The starting design is a 78-residue minibinder set against a Streptomyces protein containing a bifunctional DNA primase/polymerase N-terminal domain.

Target sequence: MRHPIPWPAAGPAALACGNTFDAVRVAEHHARAAISRLEAFGLGRRVGAVLAHHDQVYFFVPPARDDAEPWPDLVRYCGAGSFVTVPPRHHTHRGPGGLRWLKVPVLSDEPCLSEPLILRTTLEVLRTHLHPRDEPSTPHVKGSPSPGPRGRSTPDGAMRLTPLVDT

Starting binder: MPRRRSIARLRRDLRELIDRPEWDDEENLVGLMALIILAVKDNEEARREAIKLAAELSGKSEEEVREILRRKLREVFQ

Modelled complex:
Amino acid sequence: MRHPIPWPAAGPAALACGNTFDAVRVAEHHARAAISRLEAFGLGRRVGAVLAHHDQVYFFVPPARDDAEPWPDLVRYCGAGSFVTVPPRHHTHRGPGGLRWLKVPVLSDEPCLSEPLILRTTLEVLRTHLHPRDEPSTPHVKGSPSPGPRGRSTPDGAMRLTPLVDT
Amino acid sequence: MPRRRSIARLRRDLRELIDRPEWDDEENLVGLMALIILAVKDNEEARREAIKLAAELSGKSEEEVREILRRKLREVFQ
């Protein structure tokens, strides 16, 4: 049984992580890329509440999801002992420090919390794509020091997966 | 970073997830499995296990799953 998250009604409040939710914090640029990627895979409606504050974005997840499997190092995981400042549920315009919901925490049938599986997987894809230099988008164009551009006809990175599914 | 534990945890997490009614949507499941395949692209064993798991979860053959996922990934990356 889970208690509802006590979203504030009147003004910003600090909510404690560790009981009803934890938060996955990433730089806003990375978060927007992750959301865009999730939407491209048809998973946008599976994302729970998303909060912006300063240059960071917080994805809300179920508690205790930091020990079982590592998050990419672009993530700061906010668990027990951390607090997240949140505005009232409907606050989507910029407040002080840019505080606002990018996806409001709805109380209806839509999830309030993101599944760690989809979020971690998306962030891992982003880390891999952003960290190593990928080949240019044209096939078999070498511009990266990483191995693996040899002998394939993919639009580098993404189309490498065509041989992946042949096996 | 233990790749084998990651696969076993992936299987467990997926089974817990698909038991939920909101994941009864084939489009969501296909998108999720395609995302997972992309995430493990550099690990042949992980890729093979992910395809096997998708076949188990969908009730389709591994060959059918490969084609569905390949098509989805092409759609995403055009």

The binder's first helix lays Leu10 and Leu14 against target Leu117, and the following loop brings Arg20 to target Glu115 and Trp23 to target Leu43, Arg46 and Ile118. Ala34, Leu35 and Leu38 from the binder's second helix gather around target Phe41, as do Lys72, Leu73 and Val76 from its fourth.

Nothing here is measured in a laboratory: every structure and outcome is a computed prediction. Each step changes the template, meaning the best binder so far.

## Step 1: Lys72Arg

Lys72Arg is annotated as strongly reducing predicted affinity. The lysine, in the binder's fourth helix, leans on target Phe41, and with arginine the binder has no reliable placement. The charge is unchanged, so the broader guanidinium tip may be the problem. Lys72 stays.

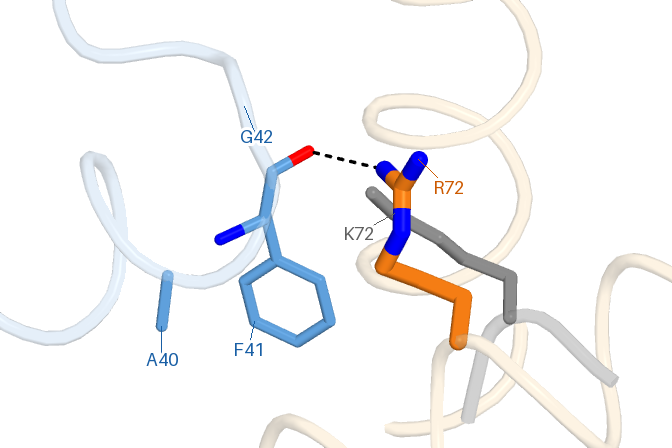
Lys72Arg near target Ala40, Phe41 and Gly42, with the old side chain gray, the new one orange and target residues blue. The close-ups each come from a single predicted structure, whose polar contacts are dashed; the text goes by what most predictions agree on, which may be fewer bonds.

## Step 2: Lys41Tyr

Basically, Lys41Tyr pushes predicted binding sharply downward. This binder loop lysine only grazes target Thr128, yet tyrosine leaves the complex unresolved. So slight a contact explains little, though a rigid, neutral ring may suit the loop poorly. The change is dropped.

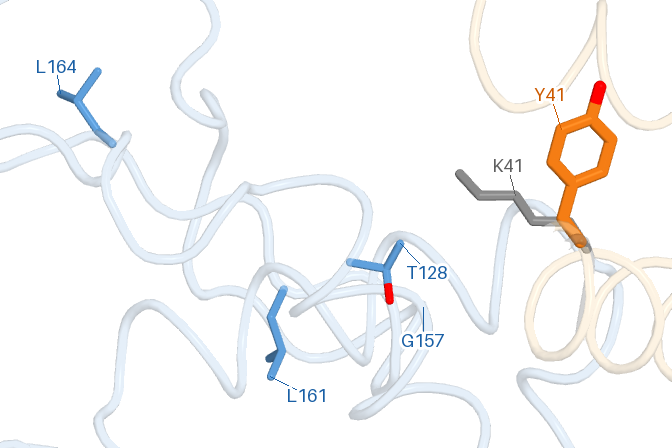
Lys41Tyr near target Thr128, Gly157, Leu161 and Leu164.

## Step 3: Arg74Gly

With Arg74Gly, the binder is predicted to be poorer than the template. Neither residue keeps a contact with the target, but the binder moves, losing Arg9's hydrogen bond to the target Ala68 backbone and Leu35's contact with target Thr122. Glycine may loosen the fourth helix, so Arg74 remains.

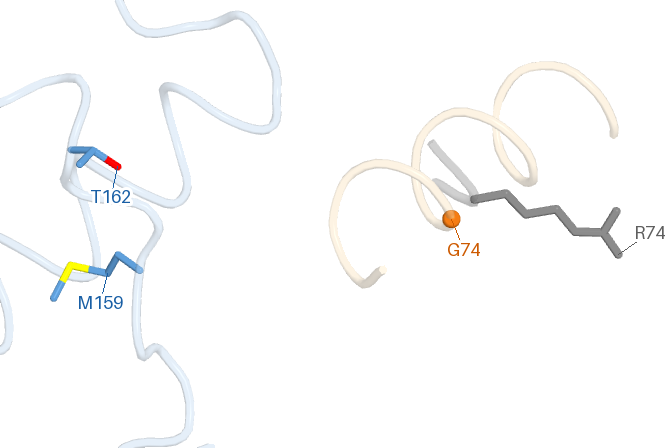
Arg74Gly with target Met159 and Thr162.

## Step 4: Gly31Glu

The prediction for Gly31Glu is a large loss of affinity. The glycine, in the binder's second helix, brushes target Phe41 and Leu43, and glutamate yields no convincing complex. There is probably little room for a charged side chain against these hydrophobic residues. The template keeps glycine.

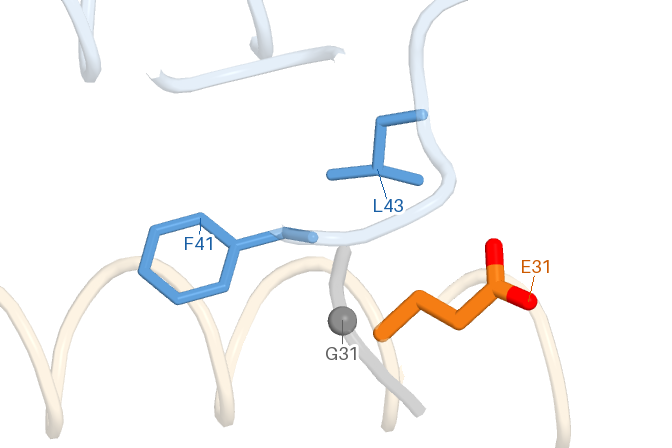
Gly31Glu beside target Phe41 and Leu43.

## Step 5: Ala34Gly

Ala34Gly sends modelled binding far downward. One helical turn further on, the binder's alanine rests its methyl group on target Phe41, and without it the docking becomes uncertain. Glycine plausibly costs both a snug contact and helix stability. Ala34 stays.

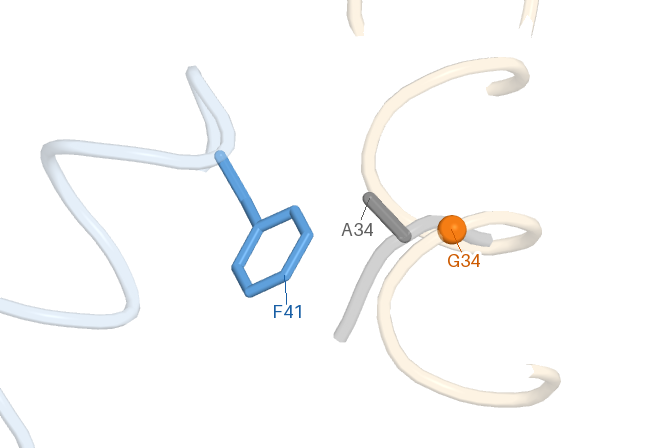
Ala34Gly beside target Phe41.

## Step 6: Leu35Tyr

Leu35Tyr likely makes a much poorer binder than the template, as modelled. The binder's leucine nestles among target Phe41, Thr121 and Thr122, whereas tyrosine finds no dependable fit. This hollow seems shaped for a compact, branched side chain, and the change is discarded.

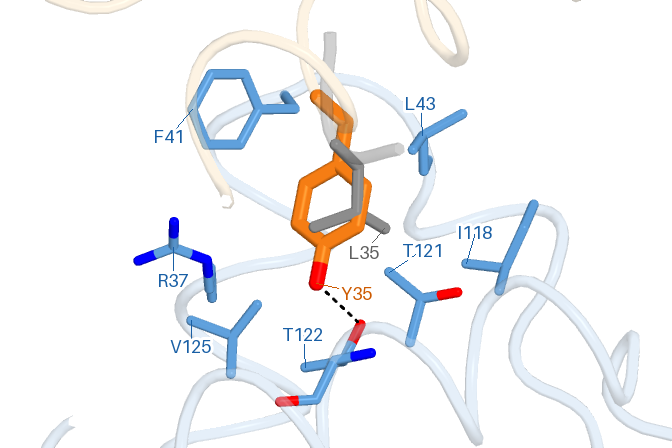
Leu35Tyr among target Phe41, Leu43, Ile118, Thr121 and Thr122.

## Step 7: Leu35Ser/Arg48His/Arg66Ser

Leu35Ser/Arg48His/Arg66Ser is annotated as strongly affinity-reducing in the prediction. No trustworthy complex emerges. The binder's two arginines have no lasting target contacts, so the main suspect is small, polar serine replacing the leucine beside target Phe41. The changes are not separated, however, and all three are dropped.

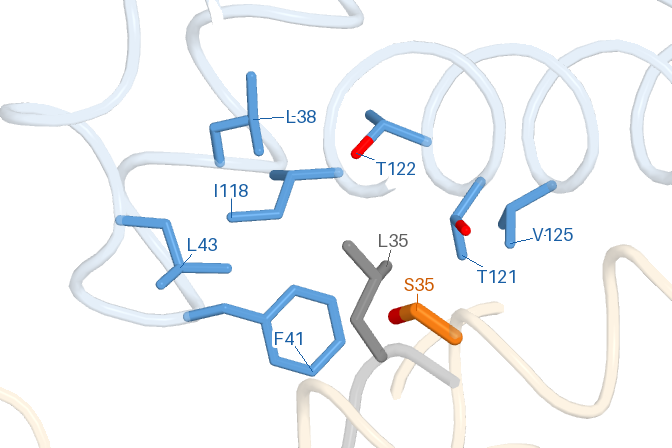
Leu35Ser among target Phe41, Leu43, Ile118, Thr121 and Thr122.

## Step 8: Ala39Arg

Basically, Ala39Arg pushes predicted binding upward. This binder loop alanine hardly reaches target Thr121 and Val125. Arginine lies along target Thr121 and Glu124 and forms a salt bridge with target Glu69, so a long, positive side chain appears to suit this acidic edge. The binder resettles, giving up Arg9's backbone hydrogen bond to target Ala68 and its packing against Glu69. Arg39 joins the template.

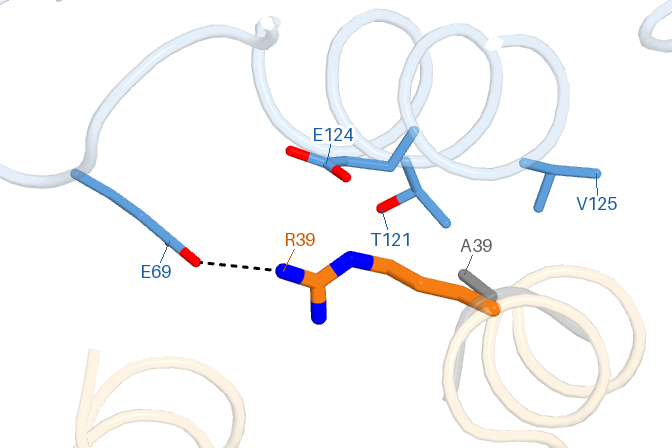
Ala39Arg near target Glu69, Thr121, Glu124 and Val125.

## Step 9: Lys41Arg

With Lys41Arg, the binder is predicted to be better than the template. Binder Lys41 now rests against target Leu164, while arginine only skims that residue and Thr128. Elsewhere, binder Leu35 gains contact with target Leu43. The local contacts do not explain the gain, but Arg41 is carried forward.

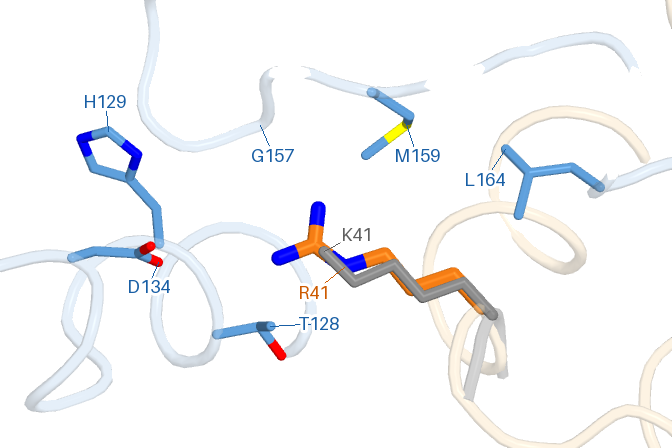
Lys41Arg near target Thr128, His129, Asp134 and Leu164.

## Step 10: Glu27Gln/Leu35Met/Leu69Val

For Glu27Gln/Leu35Met/Leu69Val, the computed verdict is much lower affinity. Binder Met35 keeps leucine's contacts with target Phe41 and Leu43 and adds Thr121 and Thr122. Binder position 27 trades a faint touch on target Gly42 for one on Phe41, and position 69 loses its faint touch on target Val165.

The binder also repositions, parting its Asn28 from target Arg46 and its Ile37 and Arg47 from target Leu164. No single change can be blamed, but extra contacts at one position need not improve the whole. None is kept.

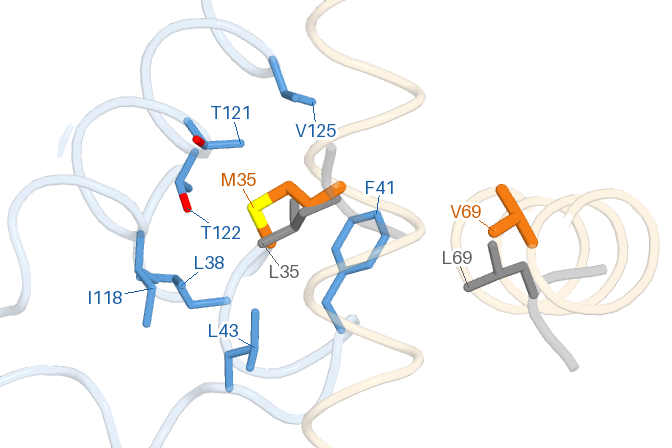
Leu35Met/Leu69Val with target Phe41, Leu43, Ile118, Thr121 and Thr122.

## Step 11: Asp13Glu

Asp13Glu moves predicted binding essentially nowhere. The aspartate, in the binder's first helix, has no steady partner in this template. The longer glutamate reaches target Leu117 and pairs with Arg120, but also approaches the negative Glu69. Attraction and repulsion may cancel, and the template is unchanged.

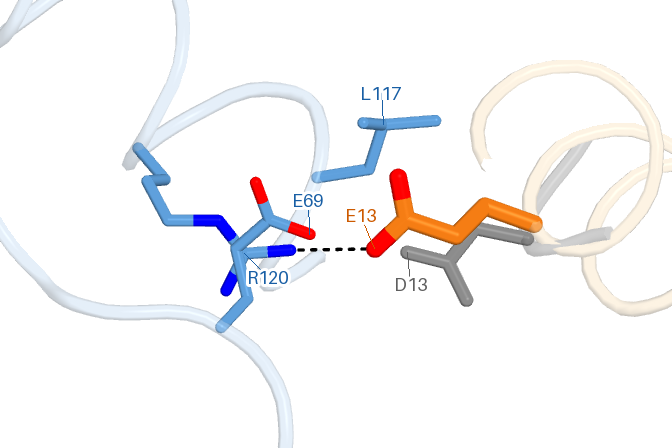
Asp13Glu near target Glu69, Leu117 and Arg120.

## Step 12: Arg20Glu

Arg20Glu likely gives a better binder than the template, by prediction. The charge reversal swaps this loop's salt bridge to target Glu115 for one to target Arg46. Binder Glu22 also pairs with target Arg45 and Arg46, and binder Leu17 reaches target Ile118, although binder Trp23 and Asn28 leave Arg46. An acidic loop seems to complement the two target arginines, and Glu20 is adopted.

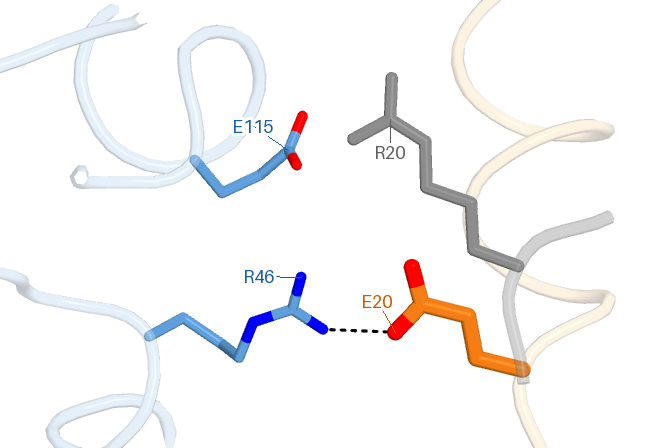
Arg20Glu with target Arg46 and Glu115.

## Step 13: Leu38Asp

Leu38Asp is annotated as reducing predicted affinity. The leucine, in the binder's second helix, touches target Phe41 and Val125. Aspartate keeps Val125 and gains a salt bridge to target Arg37, but loses Phe41, while binder Leu10 leaves target Leu117. The new ion pair probably cannot repay the lost hydrophobic packing, and Leu38 stays.

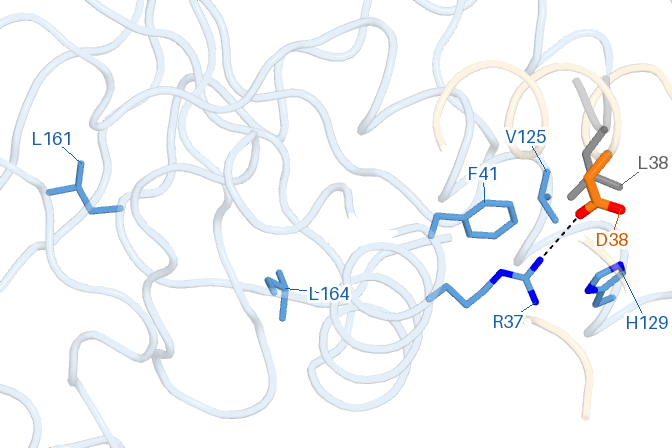
Leu38Asp near target Arg37, Phe41 and Val125.

## Step 14: Ala34Gly

Tried on the current template, Ala34Gly again drives predicted binding far downward. Removing the methyl group that meets target Phe41 once more leaves the binder without a credible position. The gains elsewhere apparently cannot compensate, so alanine remains.

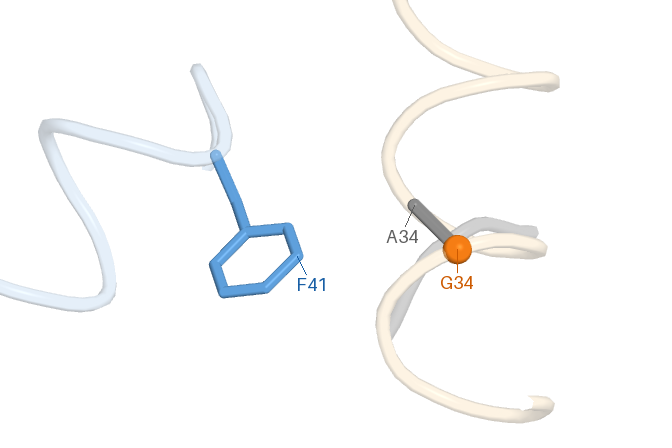
Ala34Gly beside target Phe41, with the variant laid onto the earlier design's pose.

## Step 15: Arg41Lys

With Arg41Lys, the binder is expected to be far poorer than the template. Binder Arg41 by now hydrogen-bonds to target Thr128 and lies against Leu164. Lysine keeps only Leu164, and binder Leu10 and Asn28 lose target Leu117 and Arg45, respectively. Charge alone is evidently insufficient, and arginine's reach and hydrogen bonding may be what counts. Arg41 is retained.

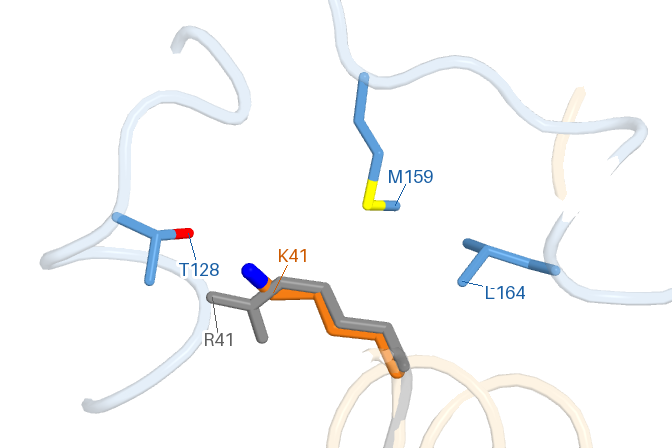
Arg41Lys near target Thr128, Met159 and Leu164.

## Step 16: Arg39Met

The prediction for Arg39Met is strongly reduced affinity. Binder Arg39 lies along target Thr121 and Glu124, now forming its salt bridge with the latter, and methionine gives no settled complex. Since alanine allowed docking earlier, the trouble may be bulk without a matching charge. Arg39 stays.

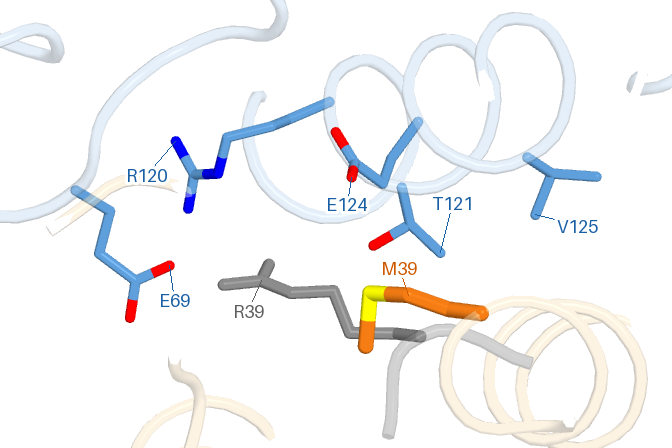
Arg39Met near target Glu69, Arg120, Thr121, Glu124 and Val125.

## Step 17: Asp13Glu/Trp23Phe/Val40Pro

Basically, Asp13Glu/Trp23Phe/Val40Pro pushes predicted binding upward. Binder Glu13 only brushes target Leu117 and avoids aspartate's close approach to Glu69. The smaller ring of binder Phe23 keeps target Leu43 and exchanges Ile118 for Arg46. Binder Pro40 meets target Glu124 and Thr128, where valine had no steady contact, and may stiffen its loop.

As the binder readjusts, its Arg5 pairs with target Glu124 and its Ile36 reaches target Leu117, while its Asn28 leaves target Arg45 and its Arg39 stops packing against Glu124. Asp13Glu was neutral alone on an earlier template, but the credit here cannot be divided. All three are kept.

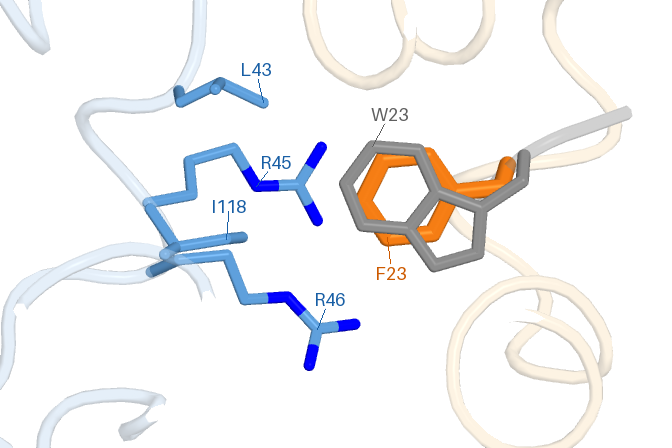
Trp23Phe near target Leu43, Arg45, Arg46 and Ile118.

## The final design

The best design carries Asp13Glu/Arg20Glu/Trp23Phe/Ala39Arg/Val40Pro/Lys41Arg. It is predicted to bind far better than the starting design, with a confidently modelled interface.

Final binder: MPRRRSIARLRRELRELIDEPEFDDEENLVGLMALIILRPRDNEEARREAIKLAAELSGKSEEEVREILRRKLREVFQ

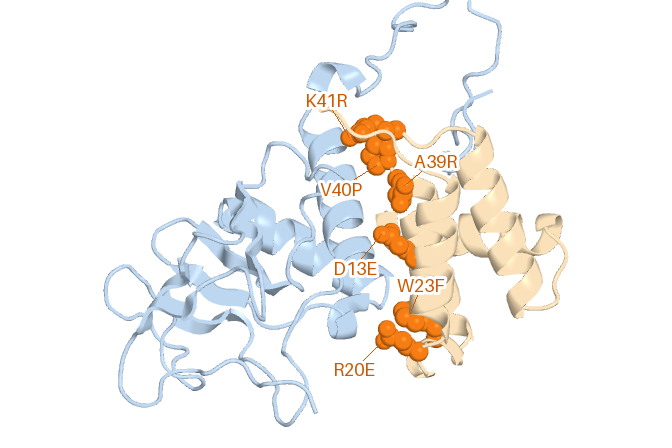
The whole final complex, with the target pale blue, the binder pale orange and side chains that differ from the start as orange spheres.

The predictions favor a close, mostly hydrophobic fit around target Phe41. On the binder, that means glycine at 31, alanine at 34, leucines at 35 and 38, and Lys72, Leu73 and Val76 alongside. Binder Leu10, Leu14, Leu17, Leu32 and Ile36 extend the nonpolar surface over target Leu117 and Ile118, and Phe23 covers target Leu43.

Around the edges, they favor binder glutamates at 20 and 22 facing target Arg45 and Arg46, and arginines at 39 and 41, flanking Pro40 near target Thr121, Glu124 and Thr128. Both arginines outperform their tested alternatives, although in the final model Arg39 only rests on Thr121 and Arg41 has no firm contact. It is binder Arg5 that pairs with target Glu69 and Glu124.

The predictions argue against adding bulk or acidic groups beside target Phe41, even for a salt bridge, and against glycine at binder helix positions 34 and 74. They also warn against treating lysine and arginine as interchangeable: binder position 72 prefers lysine, and position 41 arginine.